The target is an acylphosphatase from Acinetobacter lanii, a small enzyme that hydrolyzes acyl phosphates. The binder is a nanobody that sits where a helix runs alongside the target's strands.

Target sequence: MPNRTMKLRIEGRVQGVGFRHWMLKQASKLSLKGYVKNIADGGVEAVISGEDHAIHEMLKKCLIGPLRAKVKNLNPVELRAHNVVFADFQILR

Starting nanobody: QVQLQESGGGLVQAGGSLRLSCAASGNTDDIFYMGWYRQAPGKERELVAGINVNGVPNYADSVKGRFTISRDNAKNTVYLQMNSLKPEDTAVYYCAVKSFGSSSSPLVYRYWGQGTQVTVSS

Here is the predicted structure of the unmutated complex.
Amino acid sequence: MPNRTMKLRIEGRVQGVGFRHWMLKQASKLSLKGYVKNIADGGVEAVISGEDHAIHEMLKKCLIGPLRAKVKNLNPVELRAHNVVFADFQILR
Amino acid sequence: QVQLQESGGGLVQAGGSLRLSCAASGNTDDIFYMGWYRQAPGKERELVAGINVNGVPNYADSVKGRFTISRDNAKNTVYLQMNSLKPEDTAVYYCAVKSFGSSSSPLVYRYWGQGTQVTVSS
């Protein structure tokens, strides 16, 4: 199955709660590549790339997040015309 | 496949109230977000309020304190209580849901209702 790529904008109490480190651990377990970073409005932006089932499992996990998070909304958008292959999953600044 | 049935729109004077309802039917097991969007003539469709599967609401700044979203999980129905209505709230209001797909389909589906008109007169 070809890899698919999803971009997420995660809204809620999601900064300062260990979200990015938590997501790195989940992505490693699911063999997902991409990145996660905090954004200026208080949310989290992420890109996840991999097999469909791994993407769906990550989306379900992100609805909850780590224990201290309060996720209000995911805004997943599939990226289709993408030629860049991610080598790993990174926390970006 | 998800079908959405909106109700509760109409004409109301400024300061008045309306309650919108949206019932979802069909394949509702994978719905993870339900909400209301609105579109005034000549403007882009914008989020008004949404509520996730855990009951956590989200509101546009322009409606905070005036509108309340709620959900009846047993009926797969979302409600929008709109109080202190202003002429600026005049728009077509659309119910929308987000649902997970399967591995052989889009990863996320979005479904839209047909829209219900809300008109607030002075």

Numbering is sequential along each chain, with no antibody scheme applied. The site spans the target's helical stretch from D52 to I64 and, on the strands, R4, M6, V71 through P76, and E78. All structures here are modeled, so every effect on binding is a prediction. Edits are always to the nanobody, and each mutant is built on and compared with the best design so far.

The first edit is F32→L in CDR1, where the phenylalanine rests on target L63. The mutant ranks worse, and its placement on the target is uncertain. Leucine keeps the hydrophobic character but may not fill the space that the ring does.

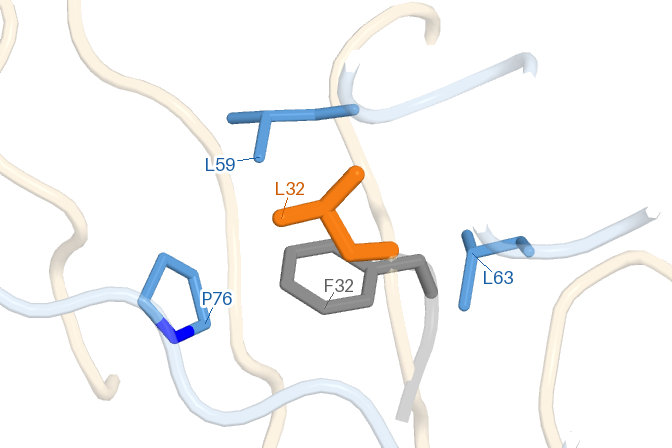
F32→L near target L59, L63 and P76, with the old side chain gray, the new one orange and target residues blue. Dashes in these pictures mark polar contacts in a single prediction; the text follows the consensus of the predictions, so the two can differ.

Next door, Y33→N replaces a tyrosine that lies against target N73. Predicted binding is reduced, and no reliable pose emerges. A short polar amide probably offers too little nonpolar surface here.

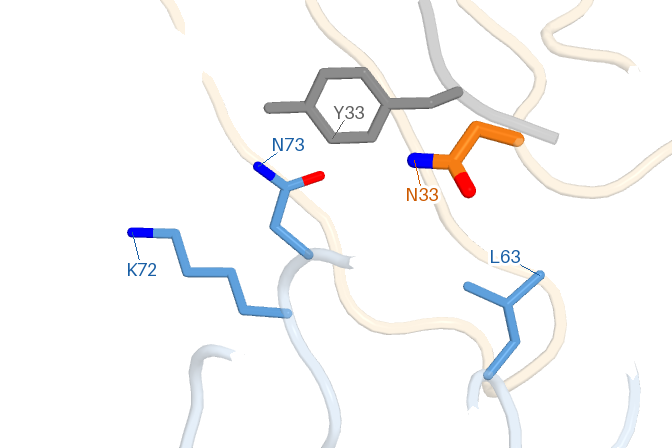
Y33→N beside target L63, K72 and N73.

S102→V/P106→L/L107→F alters CDR3. S102 grazes target H56 and P106 grazes R4, while L107 nestles among target R4, M6, D52, I55, H56 and E78 and hydrogen-bonds to H56 through its backbone. The mutant comes out behind in the prediction, without a dependable pose. Added bulk or the loss of the rigid proline could disturb the loop, but the edits cannot be judged separately.

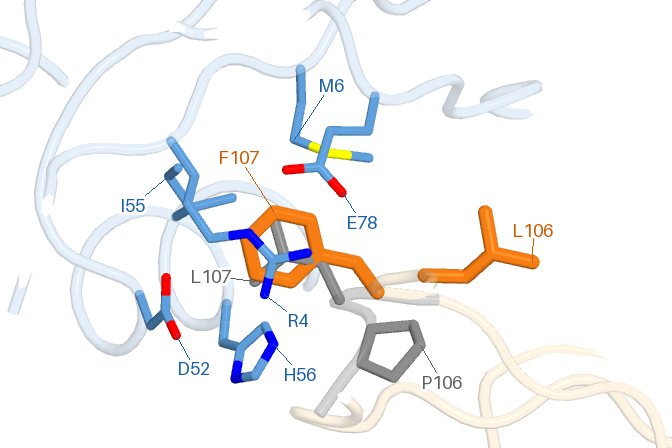
L107→F and P106→L with target R4, M6, D52, I55, H56 and E78.

N58→L/F100→Y/P106→Y spans CDR2 and CDR3. N58 brushes target E11, K72 and N73, F100 lies on L59, K60 and L63, and P106 is at the edge of R4. This combination is predicted to bind worse and has no clear placement. A hydroxyl at 100 might sit poorly among leucines, though either other edit could be responsible.

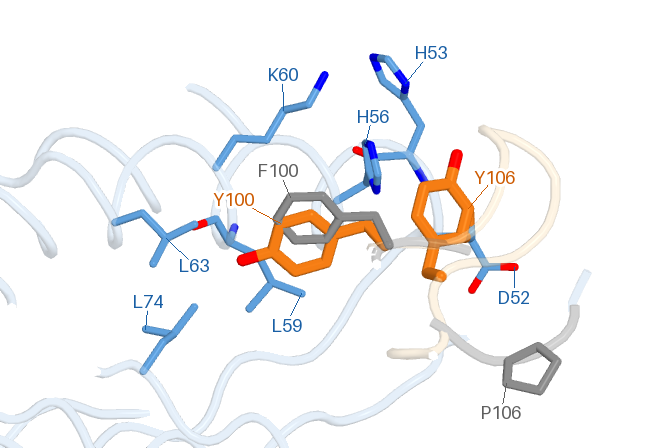
F100→Y and P106→Y near target D52, H53, H56, L59, K60, L63 and L74.

In N52→R/S103→I/S105→H, the CDR2 asparagine hydrogen-bonds to the backbone of target V71. S103 only skims target M1, R4, D52 and H56, and S105 skims R4. The mutant ranks worse, and its pose is unresolved. A long, positive arginine near target K72 is a plausible liability, but it is not tested alone.

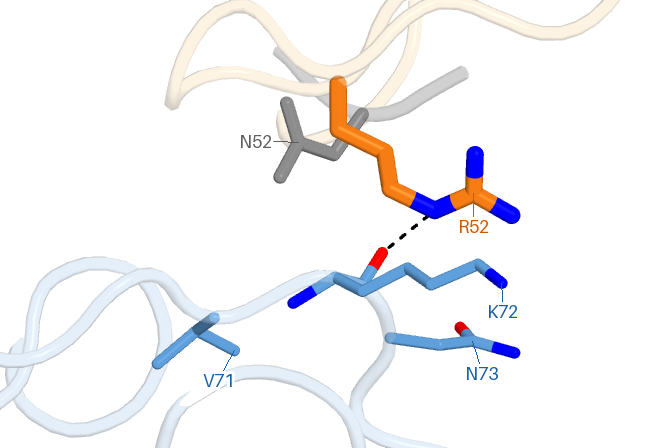
N52→R beside target V71, K72 and N73.

Y33→L/N58→D/S103→R touches all three loops. Y33 leans on target N73, whereas N58 makes only glancing contact around K72 and S103 around H56. Predicted binding is greatly improved, and this becomes the best design so far. L33 keeps the contact with N73, and D58 forms a salt bridge with target K72. R103 lies against target H53 and H56, with a hydrogen bond between its backbone and that of H53. Elsewhere, F100 gains target L74 and L107 loses R4. The charge pair and the added grip on the helix are both likely contributors, though no single edit can take the credit.

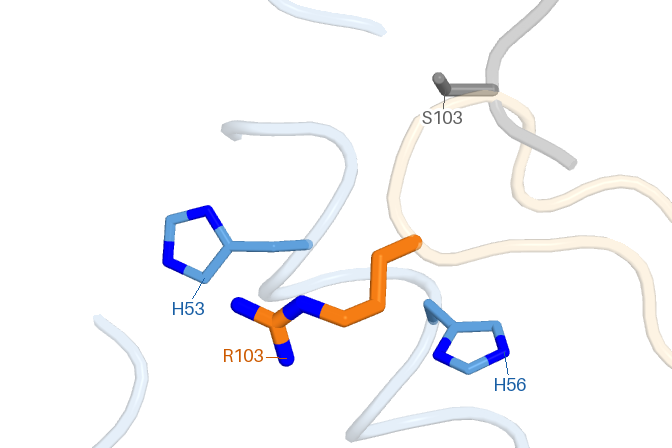
S103→R with target H53 and H56, the old binder laid onto the new pose.

On that background, S102→K lengthens a serine that just reaches target H56. The edit is predicted to destabilize the complex. K102 finds no lasting partner, and although F100 picks up H56, both F100 and K98 lose target L74, and L33 loses N73. The long side chain seems to shift the binder away from the strand.

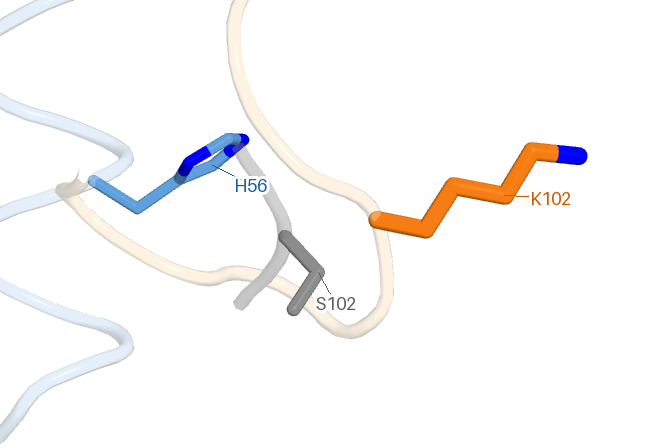
S102→K next to target H56.

F32→I replaces the ring that now rests on target L63 and L74. The mutant ranks far worse and cannot be placed with confidence. Since leucine also falls short here, the position appears to need the size or flat shape of an aromatic ring.

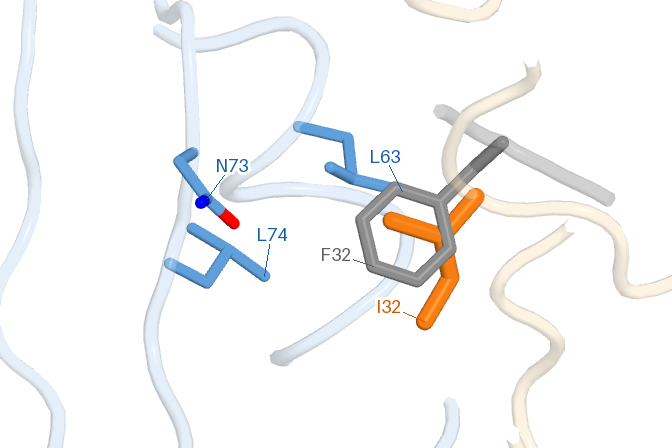
F32→I with target L63, N73 and L74.

T28→I changes a CDR1 residue that has no persistent contact with the target. Predicted binding is essentially unchanged, and the edit is not kept. Isoleucine makes no lasting contact either, so its extra hydrophobic surface presumably has nothing to cover.

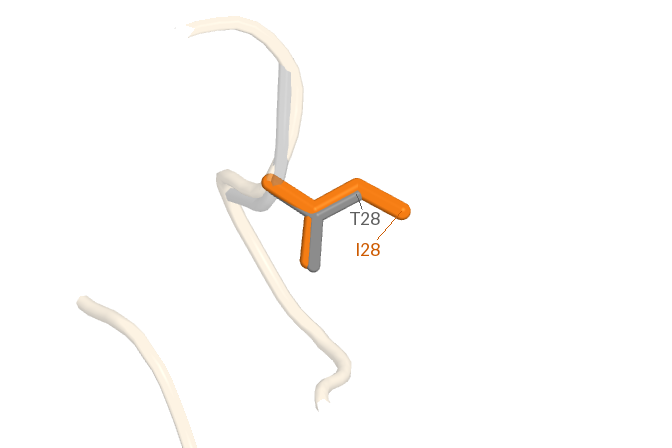
T28→I, with no target residue close enough to be drawn.

R103→Y swaps out the arginine that lies on target H53 and H56 and bonds to the H53 backbone. The mutant comes out far behind in the prediction, with no trustworthy pose. Tyrosine has the same backbone groups, so the side chain evidently matters, perhaps because a flexible arginine fits along the histidines better than a stiff ring does.

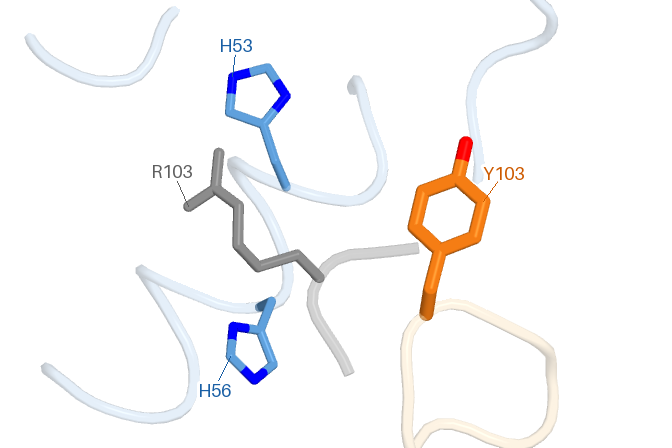
R103→Y with target H53 and H56, the mutant laid onto the earlier design's pose.

F100→V shrinks the residue covering target L59, K60, L63 and L74. It is predicted to bind much worse, and the pose becomes uncertain. Valine is probably too short to span this largely hydrophobic patch between helix and strand.

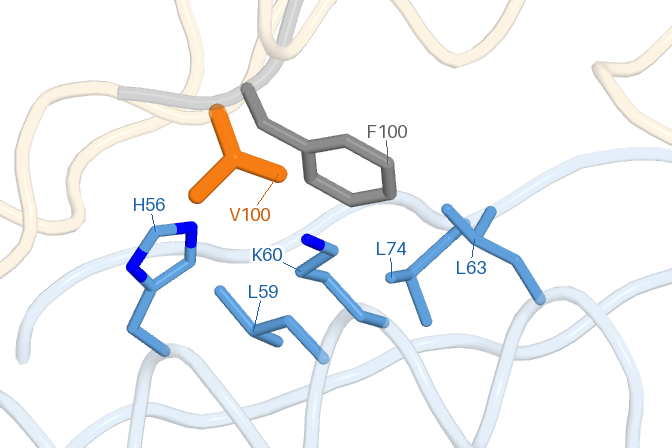
F100→V with target H56, L59, K60, L63 and L74.

S105→R puts a positive charge where serine only grazes target R4. The mutant ranks about the same, so serine stays. R105 also just grazes R4, suggesting that the position is exposed enough for the like charges to avoid each other.

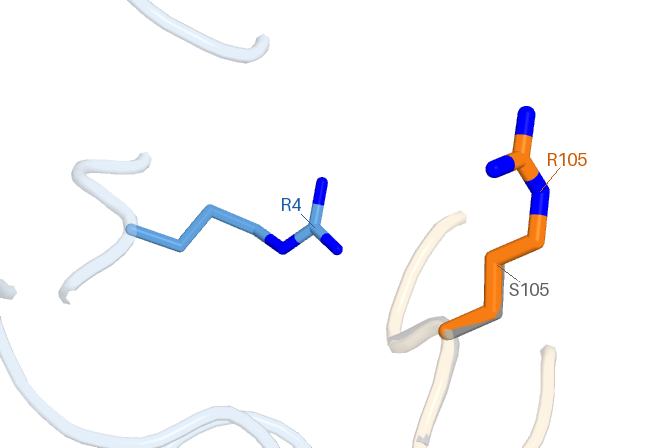
S105→R near target R4.

N52→T replaces the asparagine that hydrogen-bonds to the backbone of target V71. The edit is predicted to stabilize the complex considerably, and the mutant becomes the best design so far. T52 gives up that bond and sits against target K72, which V56 and D58 also contact. A compact, branched residue may fit the lysine's hydrocarbon stem well enough to outweigh the lost bond.

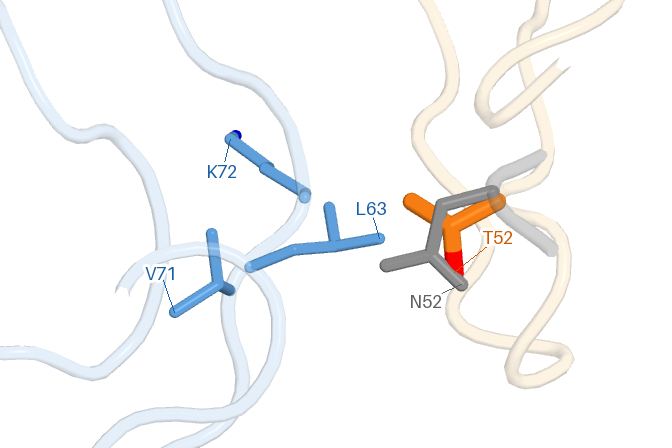
N52→T with target L63, V71 and K72.

S102→V is now tried alone, in a design where the S102 backbone hydrogen-bonds to target H56. Predicted binding is sharply reduced. V102 holds no stable contact, and R103 loses its backbone bond and its packing on both histidines, while L107 moves onto target R4 and H56. As with lysine, the effect spreads to other residues, which suggests that the small serine helps set the loop's shape.

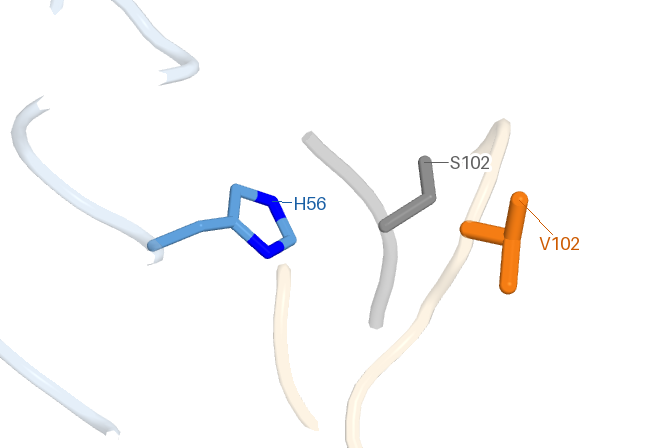
S102→V next to target H56.

V56→M/K98→V/S105→D changes a valine touching target K72, a lysine hydrogen-bonded to target N73, N75 and the L74 backbone, and the serine near R4. The mutant ranks far worse, with no convincing pose. Valine's side chain cannot make the bonds that K98 does, making that edit a likely cause, although the other two may contribute.

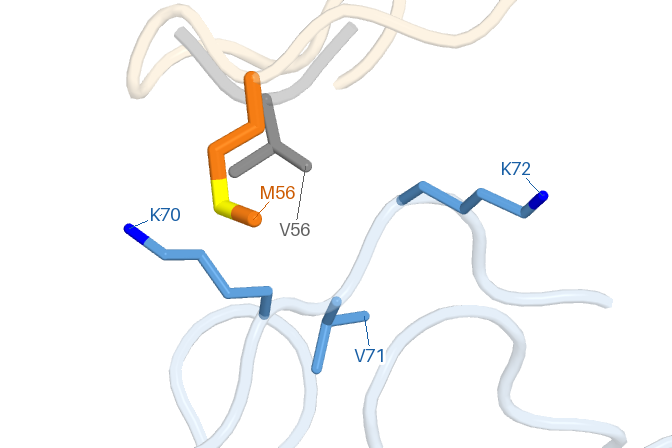
V56→M with target K70, V71 and K72, the mutant laid onto the earlier design's pose.

D58→E adds a methylene to the aspartate that pairs with target K72. The mutant is predicted to bind much worse. E58 still touches K72, but the salt bridge is gone and its carboxylate lies close to target E11. The extra reach seems to trade attraction for repulsion.

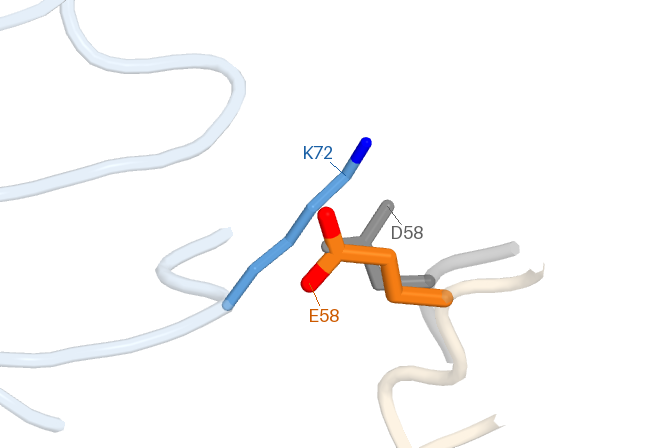
D58→E beside target K72.

The best design overall carries Y33→L/N52→T/N58→D/S103→R. It ranks far better than the starting nanobody, and its interface is predicted with confidence.

Final nanobody: QVQLQESGGGLVQAGGSLRLSCAASGNTDDIFLMGWYRQAPGKERELVAGITVNGVPDYADSVKGRFTISRDNAKNTVYLQMNSLKPEDTAVYYCAVKSFGSRSSPLVYRYWGQGTQVTVSS

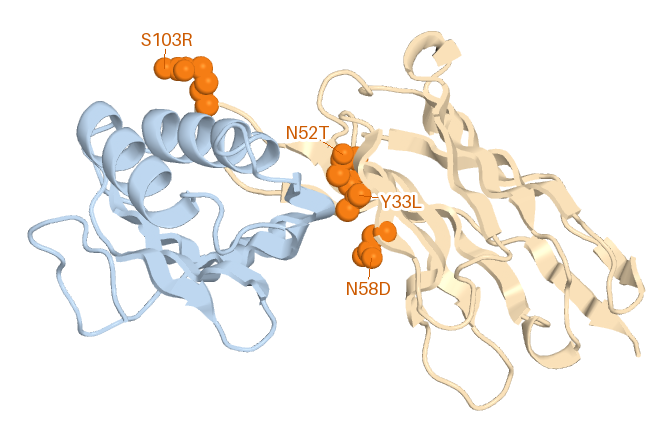
The whole final complex, with the target pale blue, the binder pale orange and the side chains that differ from the start as orange spheres.

The predictions favor a binder that grips both helix and strand. Between them, the binder's F32 and F100 cover the hydrophobic patch around target L63 and L74, and smaller aliphatic residues do worse at either position. Along the strand, target K72 is best met by a short acid at 58, with compact T52 and V56 alongside. Nonpolar L33 rests on target N73, while K98 donates hydrogen bonds to N73, N75 and the L74 backbone.

At the target's H53 and H56, the models favor a small serine at binder position 102 and a long, flexible arginine at 103. The rest of CDR3 adds nonpolar packing in the final model, with P106 on target R4, D52, I55 and H56, L107 on M6, and V108 on P76.

The predictions argue against asparagine at 33, lysine or valine at 102, tyrosine at 103, and an acid at 58 long enough to approach target E11. The single edits at peripheral positions 28 and 105 bring no predicted gain.